# Designing a minibinder for a nucleotidyltransferase domain

This site on a nucleotidyltransferase domain-containing protein poses a mixed chemical problem. Clustered carboxylates, exposed loop backbone and hydrophobic helical faces share one surface, and a binder must compensate for the water it displaces from any polar group it covers. All structures and outcomes here come from computation, with no affinity measured.

Target: MFQTFCSVISHKLTMKTISRSNIKEQVSFFAQKHKEIIAVYLFGSIATGRNKLDSDIDIAIMVNIKVSGLTRIAWETRLSELTGKDVDLIIFGQSGALLRHQILKYGKLLYEKDFHDRVEQEVRARTEYLDTRCLYQKLAA

Starting 71-residue minibinder: DEDRVRKEFLIYELDRMEIKYSRRWRRAVRRGDPNAESLREKLMIYIALHDAALDGRLPIEEIIKLMKELQ

Modelled complex:
């Protein structure tokens, strides 16, 4: 009873000082077991330092093959188990251009397996964003 | 190219809906909420629509129509 109570208090205090290095280690452990994962980004409030105690973790996974939505949900569940927090997971290359731009602009790289493939996908995402922005401006005029 | 902009908005909305219902479903399961199965069913439909949009298996307009019927 007393040890269980102390464990709960210790866990709550640890959650108040969530560090990106703890999340980085947990994400890297997960990503190393999946050949298709070439990079992982942290984004959202935790990446910008504006997180609250129980903030969700926003994670984007960059892959070299297409990943089904069911696989994405399974990975989201596993990462939530590993981190002890709610994880919102997206597949970088399968998301929209605006979201990819926000991830590249405000996110933090947590894991990288392949530097060249990651950079190639980042360049493509930035080009697609610029093209999409031009279309938005044309339609808004 | 207006179709390209509409596809971008569709993918954005599908991302948002999947995050929304995945989060709701996970929380409902943890709480033993009887609505967990209904949330799971909606989540699976959004997943299927997102996969269809990415694969080009359905026209963009058909997916938009189906999303409106879900909401």
């Amino acid at each position: 009873m007393f040890q269980t109570f102390c464990s709960v208090i210790s866990h709550k205090l640890t959650m108040k000082t969530i560090s990106r290095s703890n999340i980085k280690e947990q994400v890297s452990f997960f990503a190393q077991k999946h050949k298709e994962i070439i990079a992982v980004y942290l984004f959202g409030s935790i990446a910008t330092g504006r997180n609250k105690l129980d903030s969700d973790i926003d994670i984007a996974i960059m892959v070299n093959i297409k990943v089904s939505g069911l696989t994405r949900i399974a990975w989201e569940t596993r990462l939530s188990e590993l981190t002890g927090k709610d994880v919102d997971l997206i597949i970088f290359g399968q998301s929209g251009a605006l979201l990819r731009h926000q991830i590249l602009k405000y996110g933090k790289l947590l894991y990288e397996k392949d530097f060249h493939d990651r950079v190639e996908q980042e360049v493509r995402a930035r080009t697609e964003y610029l093209d999409t922005r031009c279309l938005y401006q044309k339609l808004a005029a | 190219d207006e179709d390209r902009v509409r596809k971008e908005f569709l993918i954005y909305e599908l991302d948002r809906m999947e995050i929304k219902y995945s989060r709701r479903w996970r929380r409902a399961v943890r709480r033993g909420d009887p609505n967990a199965e209904s949330l799971r069913e909606k989540l699976m439909i959004y997943i299927a629509l997102h996969d269809a949009a990415l694969d080009g298996r359905l026209p963009i307009e058909e997916i938009i129509k189906l999303m409106k019927e879900l909401q």

Each mutant is built on, and compared with, the incumbent, the best design so far. Substitutions are always in the binder.

## 1. E8Y/R30D

E8Y/R30D gives a far worse predicted binder, with no reliable pose. In the binder's first helix, E8 hydrogen-bonds to the target's A97 backbone, and R30 pairs with target D86. Tyrosine may crowd the first contact, while aspartate would bring like charges together at the second.

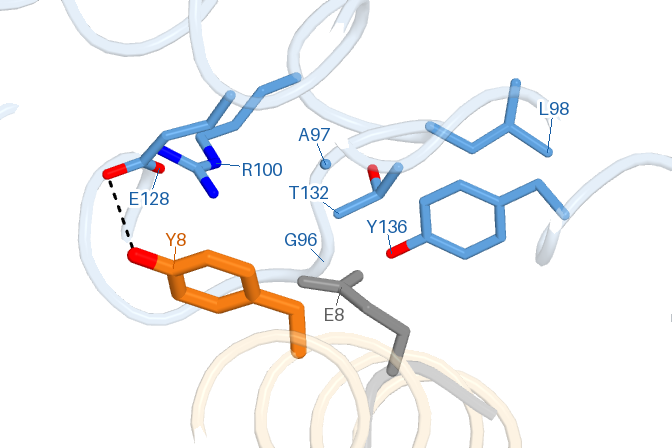
E8Y near target A97 and T132, with the old side chain gray, the new one orange and target residues blue. Here and below, any dashes link polar atoms that lie close in one sampled model; the text goes by what most predictions agree on, which may be fewer bonds.

## 2. E8Q/R26L

Modelled binding after E8Q/R26L falls sharply, and the pose becomes uncertain. Glutamine keeps roughly glutamate's shape without its charge. Leucine cannot reproduce binder R26's salt bridges to target E76, D86 and D88. Either loss could be responsible.

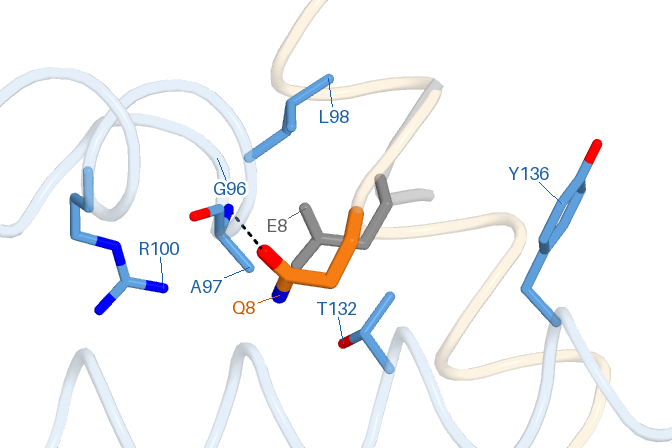
E8Q beside target G96, A97 and T132.

## 3. E18A/R23P/R26L

E18A/R23P/R26L strongly disfavors predicted binding, leaving no dependable placement. The substitutions remove binder E18's pairing with target R72 and two arginines facing the acidic cluster. Proline may also distort the first helix.

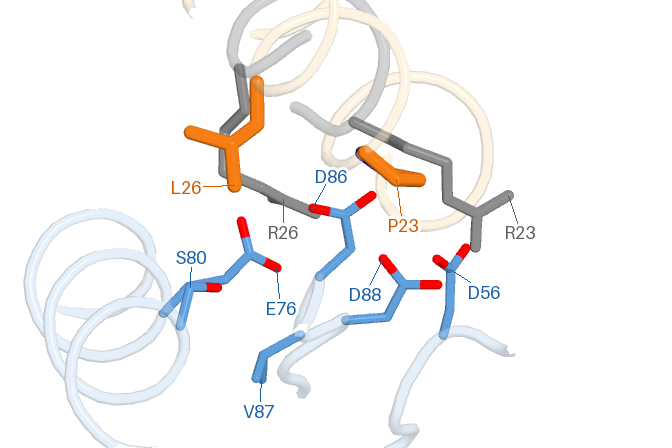
R26L and R23P near target D56, E76, D86 and D88.

## 4. L43E/L54M

With L43E/L54M, the modelled complex weakens greatly and its geometry is unresolved. In the binder's second helix, L43 rests against target I73 and L54 against target Q94. A carboxylate beside isoleucine seems costlier than the conservative methionine, though the effects are not separated.

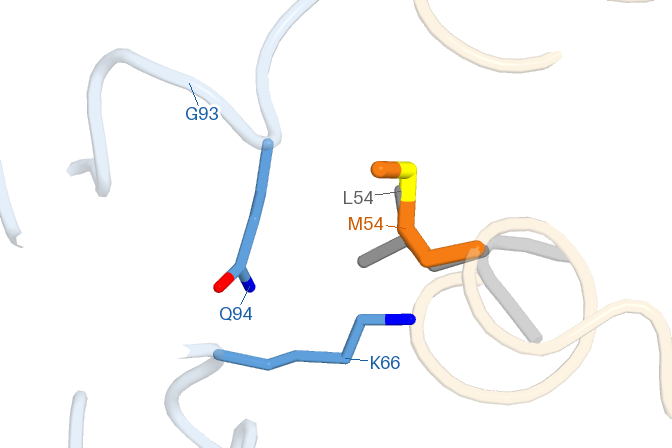
L54M beside target K66, G93 and Q94.

## 5. D1S/E8D/L43Y

D1S/E8D/L43Y yields a better predicted binder and becomes the incumbent. Binder D8 keeps the bond to the target's A97 backbone with a shorter acid. Binder Y43 trades packing against target I73 for a hydrogen bond to target E76, while binder S1 only grazes target L135. Elsewhere, binder Y12 gains contact with target L98, and binder R26 loses its bridge to target D86. No single substitution can take the credit.

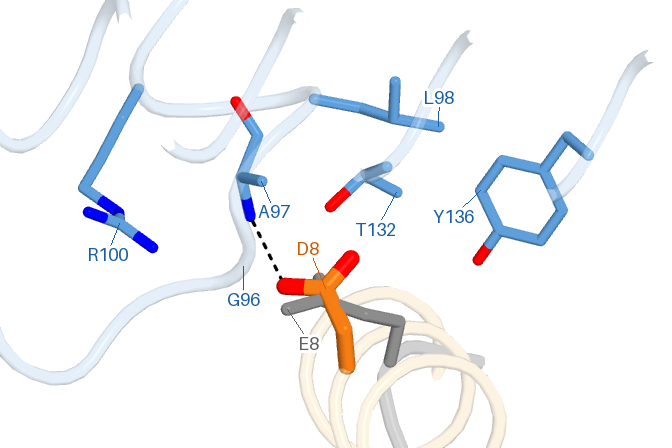
E8D beside target A97, T132 and Y136.

## 6. E18L/D51Y

Computed binding after E18L/D51Y moves downward. Binder L18 touches target R72 but forfeits the salt bridge. Binder Y51 exchanges a bond to the target's G69 backbone for packing along target K66 to G69 and hydrogen bonds to target V67 and Q94. The new contacts apparently do not repay the lost ones.

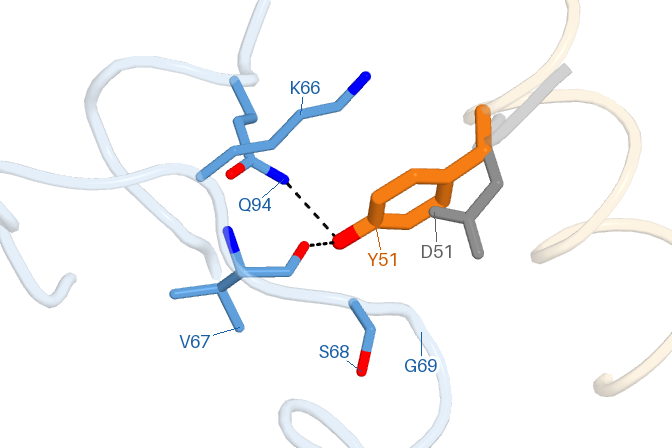
D51Y alongside target K66, V67, G69 and Q94.

## 7. R26F/R30H

R26F/R30H is predicted to disfavor binding heavily, and no trustworthy pose emerges. In the incumbent, these arginines pair with target E76 and D86, respectively. Phenylalanine and a mostly neutral histidine probably leave those acids uncompensated.

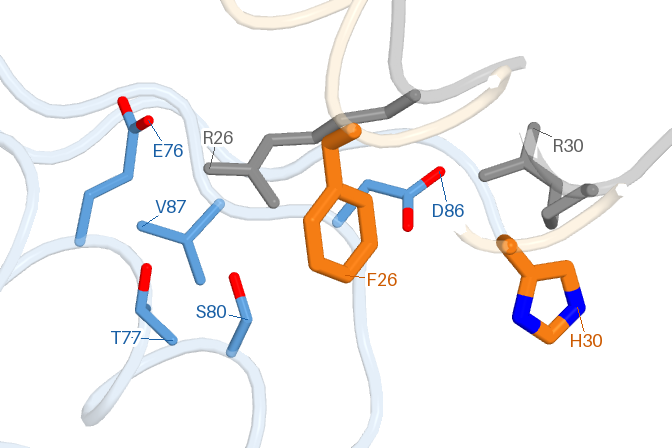
R26F and R30H near target E76, S80 and D86.

## 8. R23M/R26H

Owing to R23M/R26H, the predicted complex weakens severely and lacks a settled arrangement. Binder R23 bridges target D56, D58 and D88 in the incumbent. Methionine offers length without charge, and histidine is a poor substitute in binder R26's pairing with target E76.

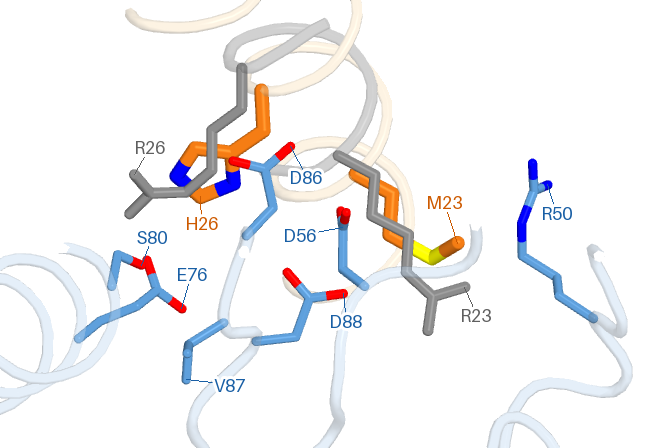
R23M and R26H near target D56, E76, D86 and D88.

## 9. I47Y/L54T

I47Y/L54T makes a much poorer predicted binder that cannot be placed reliably. Binder I47 sits against target G69 and I73, where tyrosine may be too large. Threonine at binder position 54 offers target Q94 less surface and is less suited to a helix.

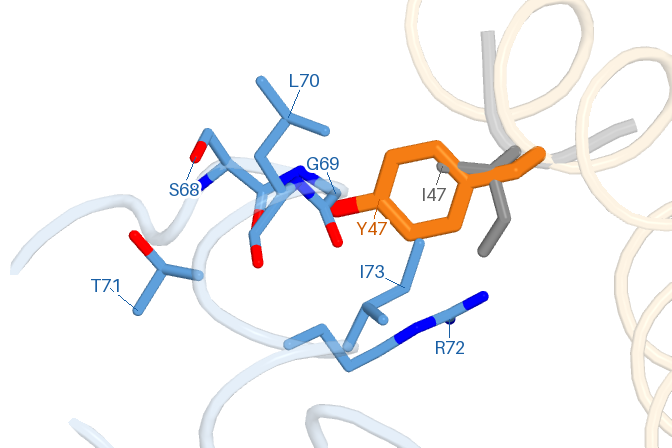
I47Y, laid onto the incumbent's pose, near target G69, L70 and I73.

## 10. R27K/M44F

Per the model, binding rises after R27K/M44F, and both carry forward. Binder F44 keeps methionine's contact with target I73, while binder K27 gives up the bridge to target D56. Binder R26 shifts from target E76 to target D56, D86 and D88. That rearrangement or the more rigid aromatic packing could explain the gain.

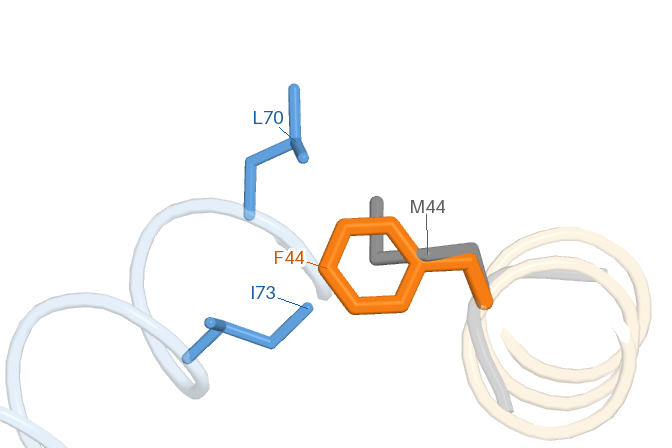
M44F beside target L70 and I73.

## 11. I47V/I60L

I47V/I60L favors predicted binding and gives the next incumbent. Binder V47 still meets target G69 and I73. Its smaller size may let neighbors settle, since binder Y43 gains a hydrogen bond to target R72 and binder F44 reaches target L70. Binder L60, in the third helix, makes no persistent target contact but could act indirectly.

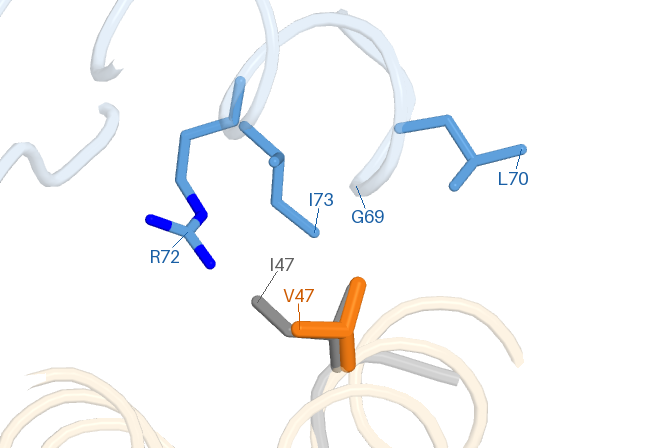
I47V near target G69, L70, R72 and I73.

## 12. V5L/H50L

With V5L/H50L, the computed complex weakens drastically and its pose is in doubt. Leucine adds bulk where binder V5 meets target L135, and it cannot supply binder H50's hydrogen bond to the target's Q94 backbone. Either change may be costly.

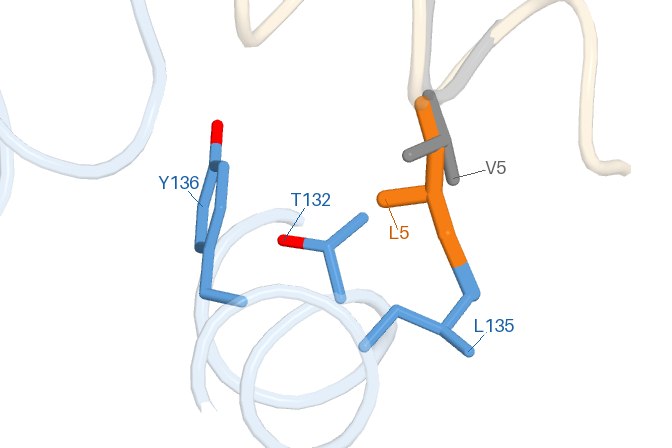
V5L near target T132, L135 and Y136.

## 13. R4Y/R26H

R4Y/R26H produces a worse predicted binder. Binder position 4 loses a salt bridge to target D131 and only brushes the surface. Binder H26 still touches target D86, but the bridges to target D56, D86 and D88 disappear. Lost charge pairing is the likely cost, despite a new bond from binder S22 to target D88.

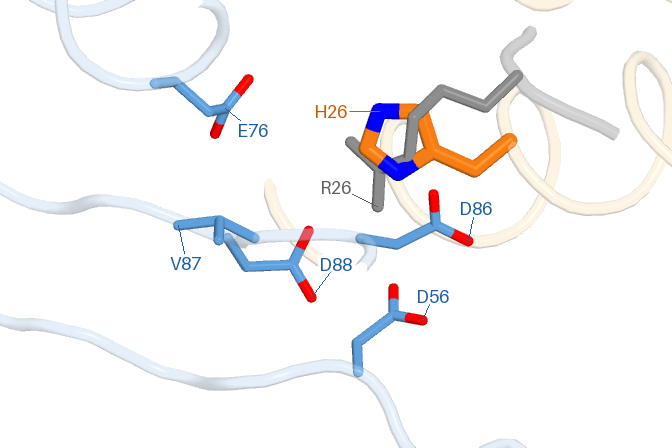
R26H near target D56, D86 and D88.

## 14. F9Y/R23Y/L54M

Predicted binding after F9Y/R23Y/L54M drops steeply. Binder positions 9 and 54 keep much the same contacts, whereas binder Y23 leaves target D56, D58 and D88 to lie against target D54. This suggests that losing arginine dominates, without proving it.

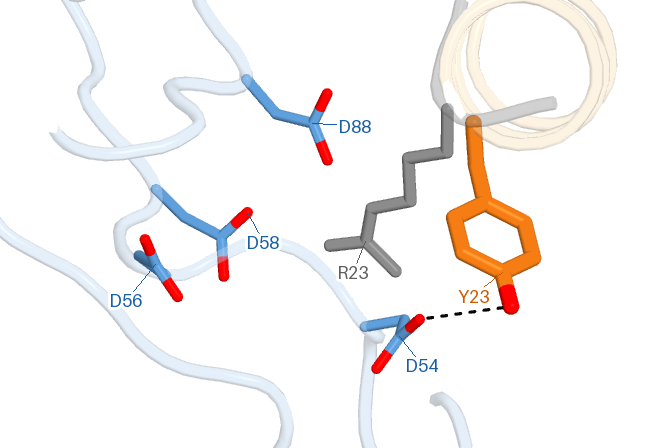
R23Y near target D54, D56, D58 and D88.

## 15. D8V/R23N

D8V/R23N strongly disfavors modelled binding, with no convincing pose. Valine's side chain cannot hydrogen-bond to the target's A97 backbone, and asparagine lacks arginine's reach and charge toward the target's aspartates.

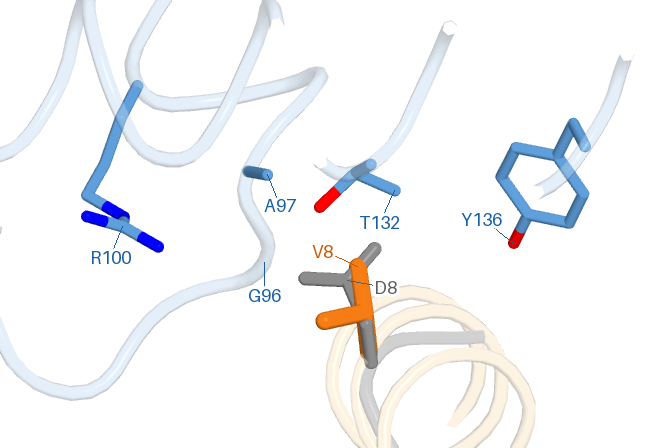
D8V, laid onto the incumbent's pose, near target G96, A97 and Y136.

## 16. D8W/R23K

Owing to D8W/R23K, the complex is expected to weaken greatly. Binder W8 lies against target S95, R100 and E128 but loses the bond to target A97. Binder K23 retains bridges to target D56 and D88, though not D58. Because lysine preserves the charge, tryptophan is the likelier culprit.

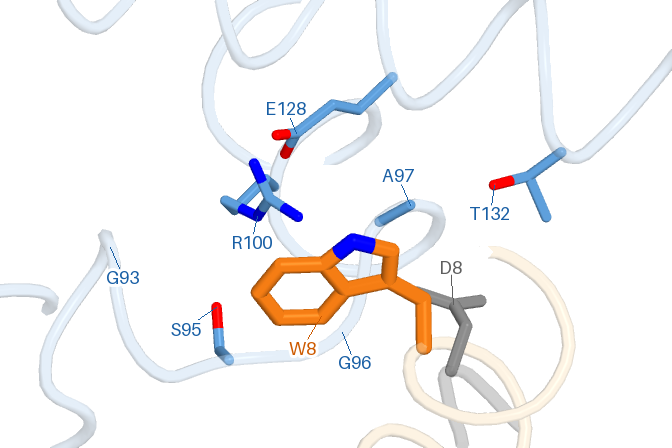
D8W near target S95, A97, R100 and E128.

## 17. D15Q/I19L

D15Q/I19L gives a better predicted binder, and both are kept. Binder Q15 retains the bond to the target's G96 backbone and adds one to target S95. Binder L19 rests on target D88, which isoleucine only skims. These gains, perhaps helped by greater helix propensity, seem to outweigh binder Y12's lost packing with target L98 and L99.

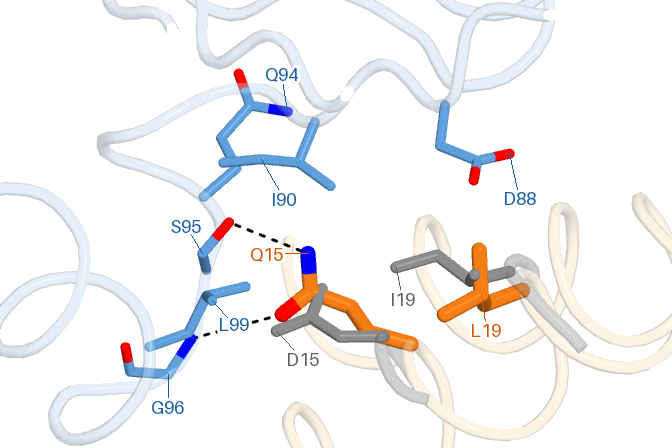
D15Q and I19L near target D88, I90, S95 and G96.

## 18. F9H/K68R

Modelled binding after F9H/K68R stays about level, so the incumbent stands. Binder H9 swaps packing against target L139 for a backbone hydrogen bond to target Y136, possibly an even trade. Binder position 68 has no lasting target contact with either side chain.

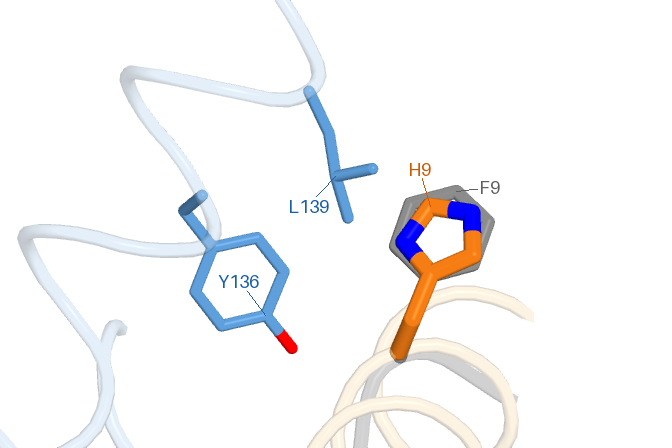
F9H beside target Y136 and L139.

## What the target wants

The best design is mutant 17, carrying D1S/E8D/D15Q/I19L/R27K/L43Y/M44F/I47V/I60L. Its predicted binding is far better than the starting design's, and its interface is confidently modelled.

Final sequence: SEDRVRKDFLIYELQRMELKYSRRWRKAVRRGDPNAESLREKYFIYVALHDAALDGRLPLEEIIKLMKELQ

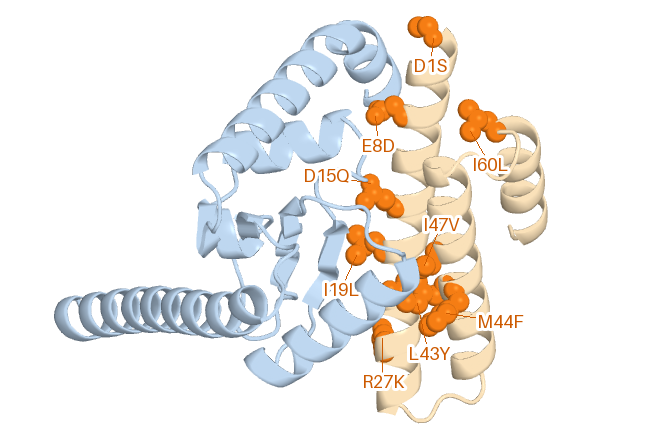
The final complex, with the target pale blue, the binder pale orange and side chains that differ from the start as orange spheres.

Along the binder's first helix, the predictions favor arginines at 23, 26 and 30 facing the target's D56, D58, D86 and D88 cluster; arginine at binder position 27 is replaceable by lysine. They also favor a short acid at 8 for the target's A97 backbone, glutamine at 15 for target S95 and G96, an acid at 18 for target R72, and hydrophobic side chains at 5 and 19.

On the second helix, they favor Y43, F44 and a compact V47 over target G69, L70 and I73, with the tyrosine also bonding to target R72 and E76. Binder H50 and D51 supply hydrogen bonds to target backbone, and binder D55 pairs with target K66.

Because every mutant combines substitutions, these preferences are inferences. The predictions argue against neutralizing binder position 8, 23 or 26, placing an acid at 30 or 43, enlarging 47, or trading salt bridges for extra packing.